Interviewer: A lone tryptophan sits on a strand at this site, near a helix bearing several charges. The target is glycine cleavage system protein R from Gammaproteobacteria, possibly just one domain: MDHLVLTVIATDHPDLVERIAQCIASHGGNWLESRMSRMAGQFAGILRVAVPAEGYDELVEGLQGLSSH

The starting binder is an antibody Fv: VH: QVQLQQSGPGLVKPSQTLSLTCGISGDSISSSYTKWNWLRQSPSRGLEWLGRTLYYKSWLNDYAVSMKSRITINPDTSRNQFSLQLNSVTPEDTAVYYCARVSEEITDDDVTISAVWGRGTLVTVSS VL: QSVLTQPPSASGTPGQRVTISCSGSSSNTRYMIVNWYQQVPGKPPKLLIYYASMRASGVSDRFSGSKSGTSASLAISGLQSEDEADYYCEAMNPYTYVSVFGGGTKLTVL

Modelled complex:
Amino acid sequence: MDHLVLTVIATDHPDLVERIAQCIASHGGNWLESRMSRMAGQFAGILRVAVPAEGYDELVEGLQGLSSH
Amino acid sequence: QVQLQQSGPGLVKPSQTLSLTCGISGDSISSSYTKWNWLRQSPSRGLEWLGRTLYYKSWLNDYAVSMKSRITINPDTSRNQFSLQLNSVTPEDTAVYYCARVSEEITDDDVTISAVWGRGTLVTVSS
Amino acid sequence: QSVLTQPPSASGTPGQRVTISCSGSSSNTRYMIVNWYQQVPGKPPKLLIYYASMRASGVSDRFSGSKSGTSASLAISGLQSEDEADYYCEAMNPYTYVSVFGGGTKLTVL
Repeated sequence: MDHLVLTVIATDHPDLVERIAQCIASHGGNWLESRMSRMAGQFAGILRVAVPAEGYDELVEGLQGLSSH
Repeated sequence: QVQLQQSGPGLVKPSQTLSLTCGISGDSISSSYTKWNWLRQSPSRGLEWLGRTLYYKSWLNDYAVSMKSRITINPDTSRNQFSLQLNSVTPEDTAVYYCARVSEEITDDDVTISAVWGRGTLVTVSS
Repeated sequence: QSVLTQPPSASGTPGQRVTISCSGSSSNTRYMIVNWYQQVPGKPPKLLIYYASMRASGVSDRFSGSKSGTSASLAISGLQSEDEADYYCEAMNPYTYVSVFGGGTKLTVL
């Protein structure tokens, strides 16, 4: 398990946090801690996750997909 | 503190509509990042999520796939409450019904989940 | 029967650590969010753990959760008499709203 620190910036949505959590879980990861803010319709912050090394590129891509729509 | 007050009849005949109301005190039904849920619990089926309503730019409703054909959840902003209607009930719909508030909060610069449940209403479906 | 299997009962003595398992029978549960609830007799369920390992607001740090593959675990350290309750796991998908609960575990504090 490697630890990743990620920046998240996305258009906010009432289910966004759950979708981030599901994305992490689907790649075998765990949400460890975060510092998050909601401002002007945006969700932004720093997220620390544990993830297996083989899943980490796919996790980053999955999280980027949530940011773009 | 947020509290939920449930009301509605405890006995419903088969093929009729089950109707329950959940009143909200200490919060607004239009609160951002808050989801207003209905669930039920029975010995034979256990706990089941039925659906929710929430306000985000407009009222959004989501229902469990198994319930979509029979269920309606309606917010009422003037009374600060939300209702459950379940059509065409059978004895298999006998359960304790709960309303629940699930809200995202930012506390100490982290996201946390807060959940508050009503006390429950036993609804028996029987002739 | 639910796709989530919990032992029907568990027990411990005050001060001990107790774990309650929650096992999924399909690969789908690997990708679902896991939550844990406590239900004291005569009261509604109370959310303890969300996203497999995060404590809900106001929940003691004696409660912890973890998930590996299709299995999840709730641990209670420093067991106390007020921990005597039923415990349920839930697996949910936030896109499809498929949600499945375990059958519950009755915890007895001896």

How should we read its variants?

Designer: Every structure and binding outcome here is computed, and none is measured experimentally. Numbering is sequential along each chain. HC and LC mark the binder's heavy and light chains; unmarked residues are the target's. Each variant is compared with the template, the best design so far.

Interviewer: LC Ile33 touches Glu18 and Gln22, LC Tyr51 touches Val17 and Ala21, and LC Tyr97 hydrogen-bonds to Asp15. Would you expect LC isoleucine 33 to phenylalanine, tyrosine 51 to alanine and tyrosine 97 to glutamate to help?

Designer: No, they should hinder engagement. LC Phe33 adds Ala21, but LC Ala51 only grazes it and LC Glu97 has no lasting contact. Losing both tyrosines may outweigh the gain.

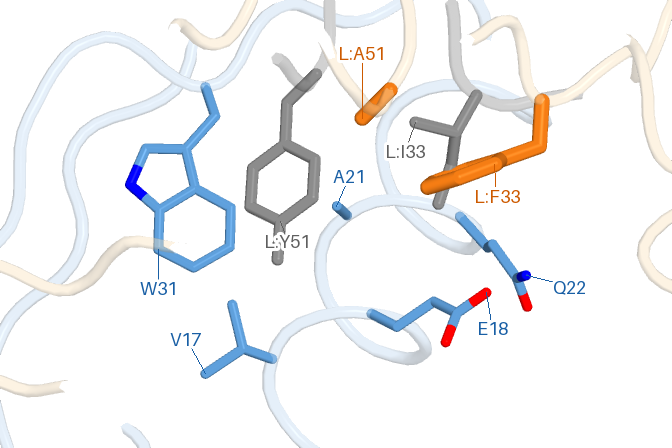
LC isoleucine 33 to phenylalanine and tyrosine 51 to alanine near Val17, Glu18, Ala21 and Gln22, with old side chains gray, new ones orange and target residues blue. Only one of the repeated predictions is pictured each time, with dashes for its possible hydrogen bonds; some don't hold up in repeat predictions, and the text doesn't count them.

Interviewer: LC Ser53 brushes Trp31. How would you classify LC serine 53 to asparagine?

Designer: Neutral, by prediction. Asparagine only skims Asn30 and Trp31, apparently adding little.

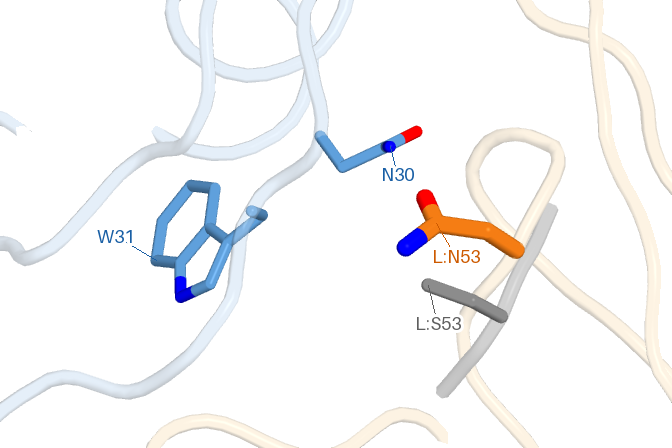
LC serine 53 to asparagine beside Asn30 and Trp31.

Interviewer: HC Tyr56 lies against His13 and Pro14 and hydrogen-bonds to Asp12's backbone. Does HC tyrosine 56 to leucine weaken binding?

Designer: It's predicted to be about equivalent. Leucine loses that bond but meets Pro14 and Asp15, while HC Arg52 switches from Asp15 to Glu18. The changes may cancel.

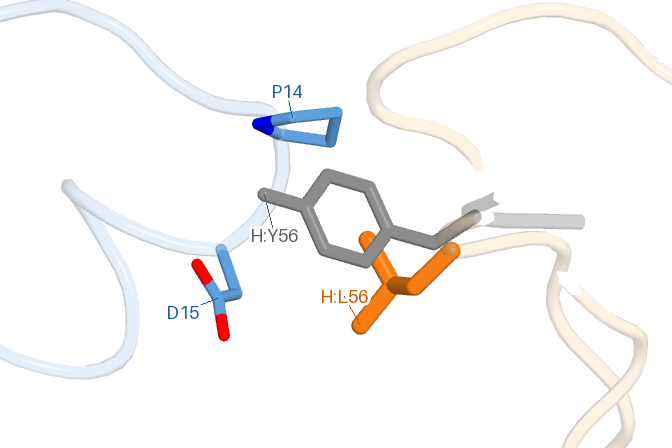
HC tyrosine 56 to leucine near Pro14 and Asp15, with the old binder overlaid on the new pose.

Interviewer: Any benefit from LC isoleucine 33 to histidine, where it touches Glu18 and Gln22?

Designer: None; it's a predicted liability. Histidine keeps both contacts, but LC Tyr95 leaves Arg19 and Gln22. Perhaps a ring here disturbs neighboring packing, since the phenylalanine variant loses those too.

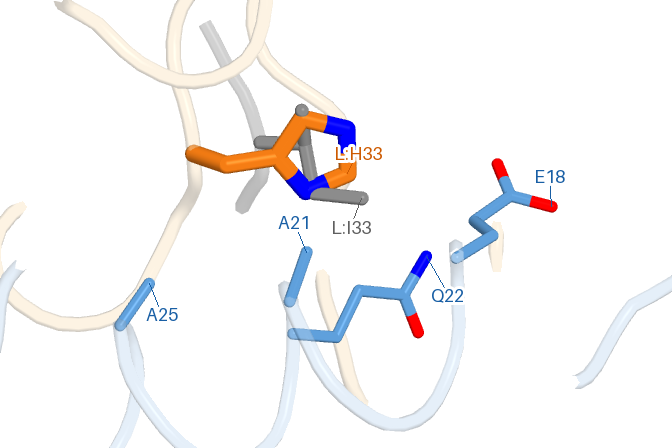
LC isoleucine 33 to histidine near Glu18, Ala21 and Gln22.

Interviewer: Back to LC Ser53, grazing Trp31. Should LC serine 53 to leucine help?

Designer: Yes, it should, and this becomes the template. Leucine settles against Asn30 and Leu32, and LC Tyr31 reaches His27 and Gly28, though some helix contacts go. A nonpolar side chain probably covers this strand better than serine or asparagine.

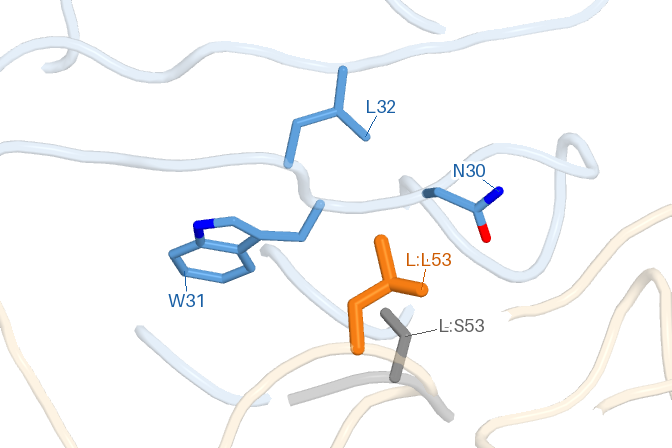
LC serine 53 to leucine beside Asn30, Trp31 and Leu32.

Interviewer: HC Tyr33 hydrogen-bonds to Asp12 and touches Arg38, HC Ile106 brushes Arg38, and LC Tyr31 meets His27 and Gly28. Classify HC tyrosine 33 to phenylalanine, HC isoleucine 106 to leucine and LC tyrosine 31 to histidine together.

Designer: Detrimental, as modelled. HC Phe33 packs more widely but cannot bond to Asp12, and HC Leu106 remains peripheral. LC His31 gains bonds to the Ser26 and Gly28 backbones. The missing HC hydroxyl is one suspect.

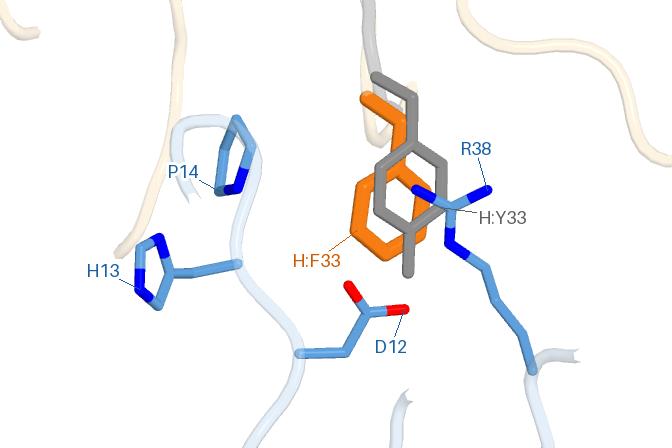
HC tyrosine 33 to phenylalanine near Asp12, Pro14 and Arg38.

Interviewer: HC Arg52 forms salt bridges with Asp15 and Glu18. With those same tyrosines in play, do HC tyrosine 33 to arginine, HC arginine 52 to tyrosine and LC tyrosine 31 to leucine weaken binding?

Designer: Yes, a weaker binder is predicted. HC Arg33 pairs with Asp12 but approaches the positive Arg38, while HC Tyr52 and LC Leu31 lose steady contact. Repulsion and lost bridges could both contribute.

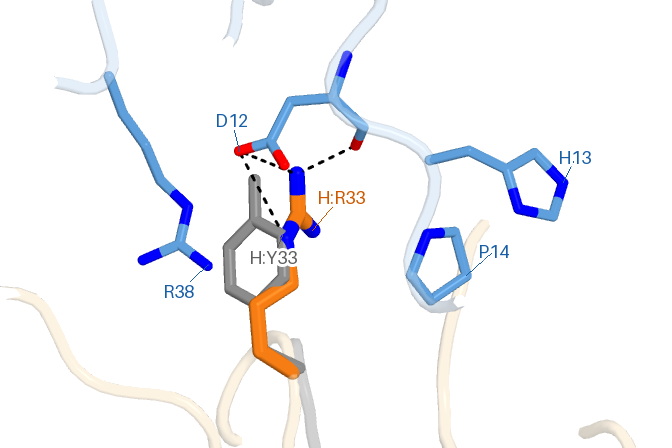
HC tyrosine 33 to arginine near Asp12 and Arg38.

Interviewer: HC Tyr56 now rests on His13 and Pro14. Any benefit from HC tyrosine 56 to tryptophan?

Designer: No benefit or harm is predicted. The larger ring finds the same partners.

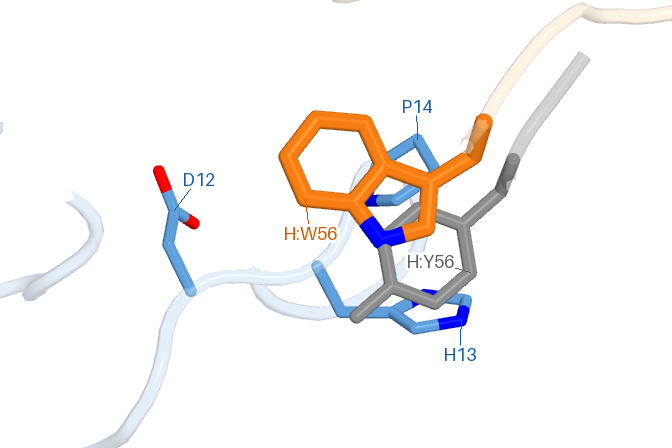
HC tyrosine 56 to tryptophan against His13 and Pro14.

Interviewer: LC Thr29 has no regular partner, and LC Pro94 touches Gln22, bonding through its backbone. Would HC tyrosine 56 to tryptophan help alongside LC threonine 29 to isoleucine and proline 94 to valine?

Designer: Yes, the predicted gain is large, and all three enter the template. HC Trp56 adds Asp12, LC Val94 adds Glu18, and LC Tyr31 and LC Asn93 engage Gln22. LC Ile29 stays clear. Tryptophan alone is neutral, so a better LC fit on the helix seems plausible, but no single substitution can be credited.

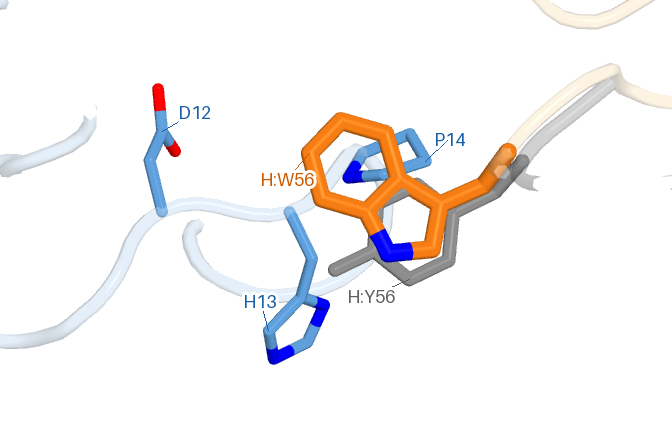
HC tyrosine 56 to tryptophan beside Asp12, His13 and Pro14.

Interviewer: LC Asn93 now touches Gln22. Where does LC asparagine 93 to histidine fall?

Designer: Neutral in the prediction. Histidine keeps Gln22, and a few contacts lost elsewhere seem tolerable.

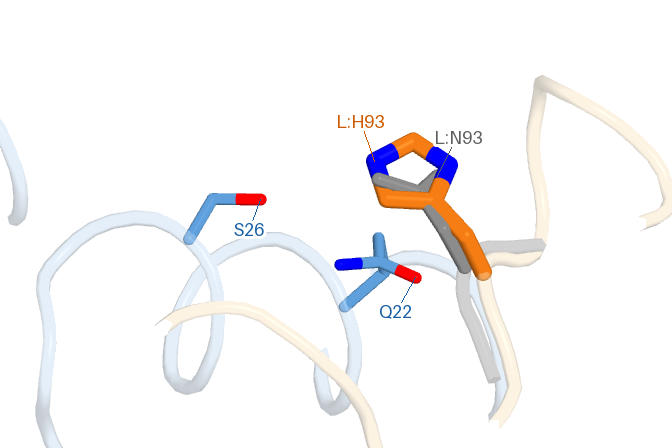
LC asparagine 93 to histidine near Gln22 and Ser26.

Interviewer: HC Tyr33 spans Asp12 and Arg38, HC Asp110 hydrogen-bonds to Ser34, and LC Ile33 covers Ala21 and Gln22. I wonder whether HC tyrosine 33 to aspartate, HC aspartate 110 to glutamate and LC isoleucine 33 to valine weaken binding.

Designer: They're predicted to. HC Asp33 pairs with Arg38 but faces the negative Asp12, mirroring arginine's conflict. HC Glu110 loses the Ser34 bond, while LC Val33 retains Ala21 and bonds to Gln22 through its backbone. The cost may be shared.

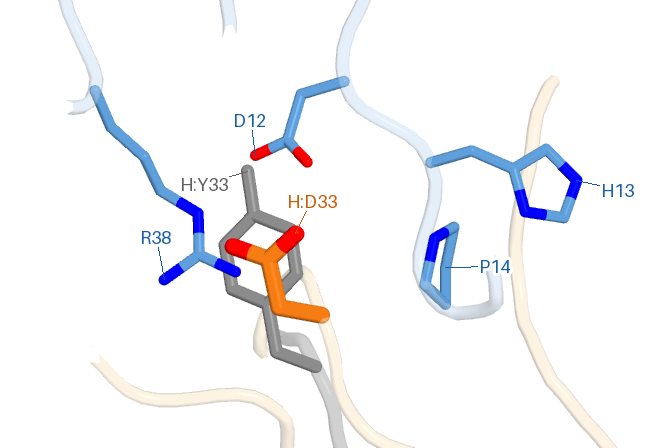
HC tyrosine 33 to aspartate near Asp12 and Arg38.

Interviewer: HC Lys35 bridges to Glu18 and bonds to Pro14's backbone; LC Met54 touches Trp31. Any benefit from HC lysine 35 to arginine and LC methionine 54 to valine, with HC aspartate 110 to glutamate at Ser34?

Designer: None; the model makes them a liability. HC Arg35 trades Glu18 for Asp15, HC Glu110 again loses its bond, and LC Val54 scarcely reaches Trp31. Length may matter even when charge is preserved.

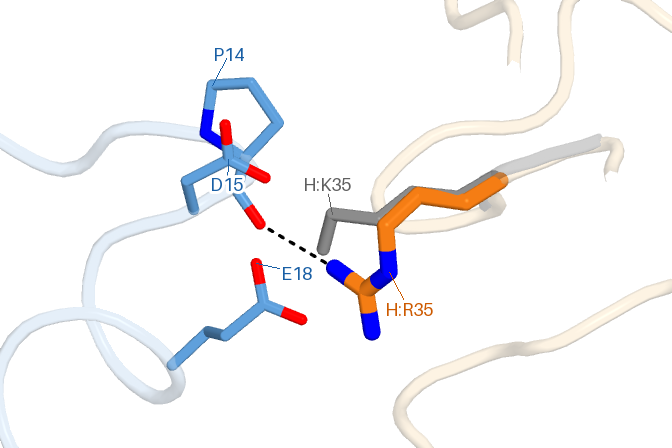
HC lysine 35 to arginine near Pro14, Asp15 and Glu18.

Interviewer: HC Leu54 sits against Pro14. Should HC leucine 54 to tyrosine help?

Designer: Predicted engagement seems unaffected. Tyrosine keeps Pro14 and hydrogen-bonds to Asp15, but HC Arg52 loses its bridge there, possibly an even exchange.

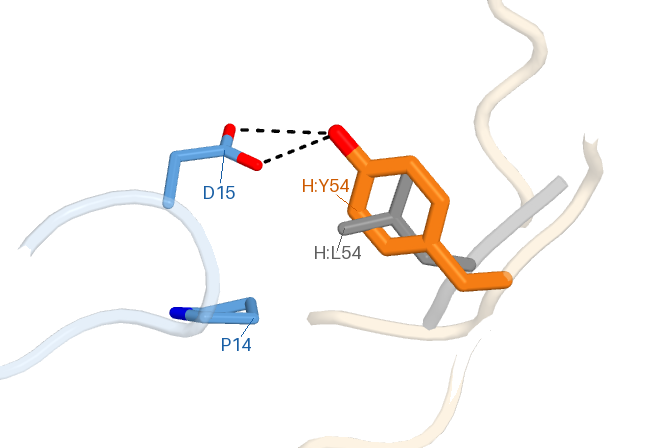
HC leucine 54 to tyrosine beside Pro14 and Asp15.

Interviewer: HC Lys35 and HC Arg52 pair with Glu18, the latter also with Asp15, and LC Val94 touches Glu18 and Gln22. Classify HC lysine 35 to tyrosine, HC arginine 52 to valine and LC valine 94 to serine.

Designer: Severely detrimental, by prediction. The model cannot place this binder reliably, so new contacts are unknown. Removing both positive charges facing the acidic pair is a likely cause, though LC Ser94 may contribute.

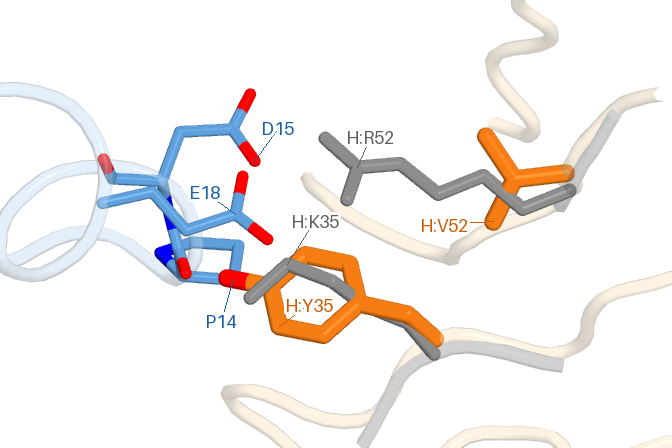
HC lysine 35 to tyrosine and arginine 52 to valine near Asp15 and Glu18, overlaid on the earlier design's pose.

Interviewer: HC Tyr33 bonds to Asp12, HC Tyr55 grazes Pro14, and LC Tyr51 covers Val17, Ala21 and Trp31. Do HC tyrosine 33 to threonine, HC tyrosine 55 to proline and LC tyrosine 51 to valine weaken binding?

Designer: Yes, in the prediction. HC Thr33 keeps only Arg38, HC Pro55 stays marginal, and LC Val51 meets Glu18, Ala21 and Gln22. The shorter side chains probably cannot span what the rings do.

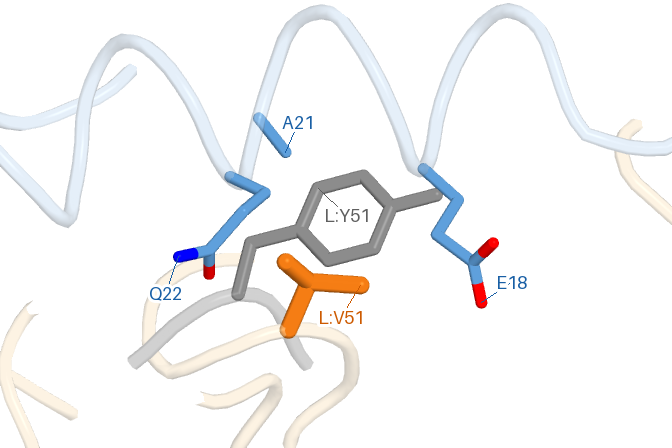
LC tyrosine 51 to valine near Glu18, Ala21 and Gln22, with the old binder overlaid on the new pose.

Interviewer: HC Asp109 bonds to Met36, backbone to backbone. Any benefit from HC aspartate 109 to leucine?

Designer: Neither benefit nor harm is predicted. The bond survives, presumably because it needs no particular side chain.

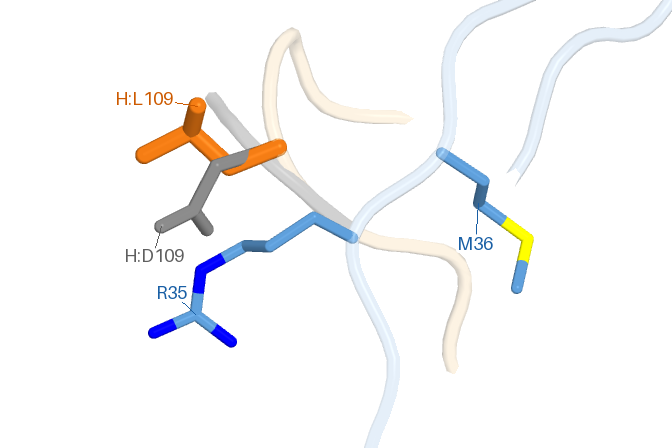
HC aspartate 109 to leucine near Arg35 and Met36.

Interviewer: Which design is best overall?

Designer: The template carrying HC Trp56, LC Ile29, LC Leu53 and LC Val94. Its modelled interface is confident, and its predicted binding far exceeds the start's: VH: QVQLQQSGPGLVKPSQTLSLTCGISGDSISSSYTKWNWLRQSPSRGLEWLGRTLYWKSWLNDYAVSMKSRITINPDTSRNQFSLQLNSVTPEDTAVYYCARVSEEITDDDVTISAVWGRGTLVTVSS VL: QSVLTQPPSASGTPGQRVTISCSGSSSNIRYMIVNWYQQVPGKPPKLLIYYALMRASGVSDRFSGSKSGTSASLAISGLQSEDEADYYCEAMNVYTYVSVFGGGTKLTVL

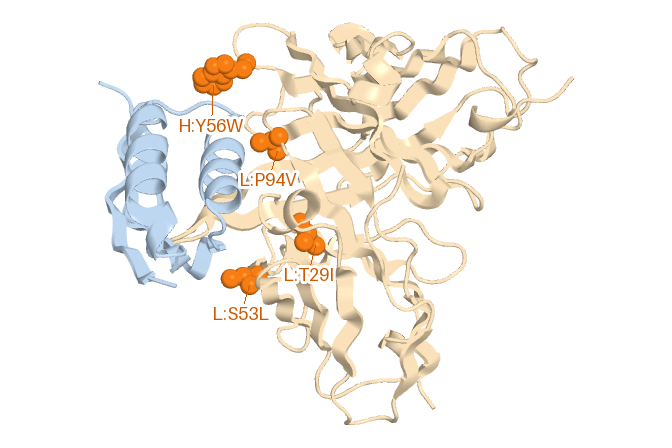
The final complex, with the target pale blue, the binder pale orange and substituted side chains as orange spheres.

Interviewer: What does this target want from a binder?

Designer: The predictions favor positive charges at HC Lys35 and HC Arg52, facing Asp15 and Glu18, and a neutral hydrogen-bonding ring, HC Tyr33, between Asp12 and Arg38. They favor LC Ile33, LC Tyr51 and LC Val94 packing along the helix, nonpolar LC Leu53 and LC Met54 around Trp31, and HC Asp110 bonding to Ser34. HC positions 54, 56 and 109 and LC 93 look tolerant.

They disfavor removing those positive charges, placing either charge at HC 33, shrinking LC 51 or putting a ring at LC 33. Most of this comes from combined substitutions; the clearest isolated lessons are to choose leucine at LC 53 and avoid histidine at LC 33.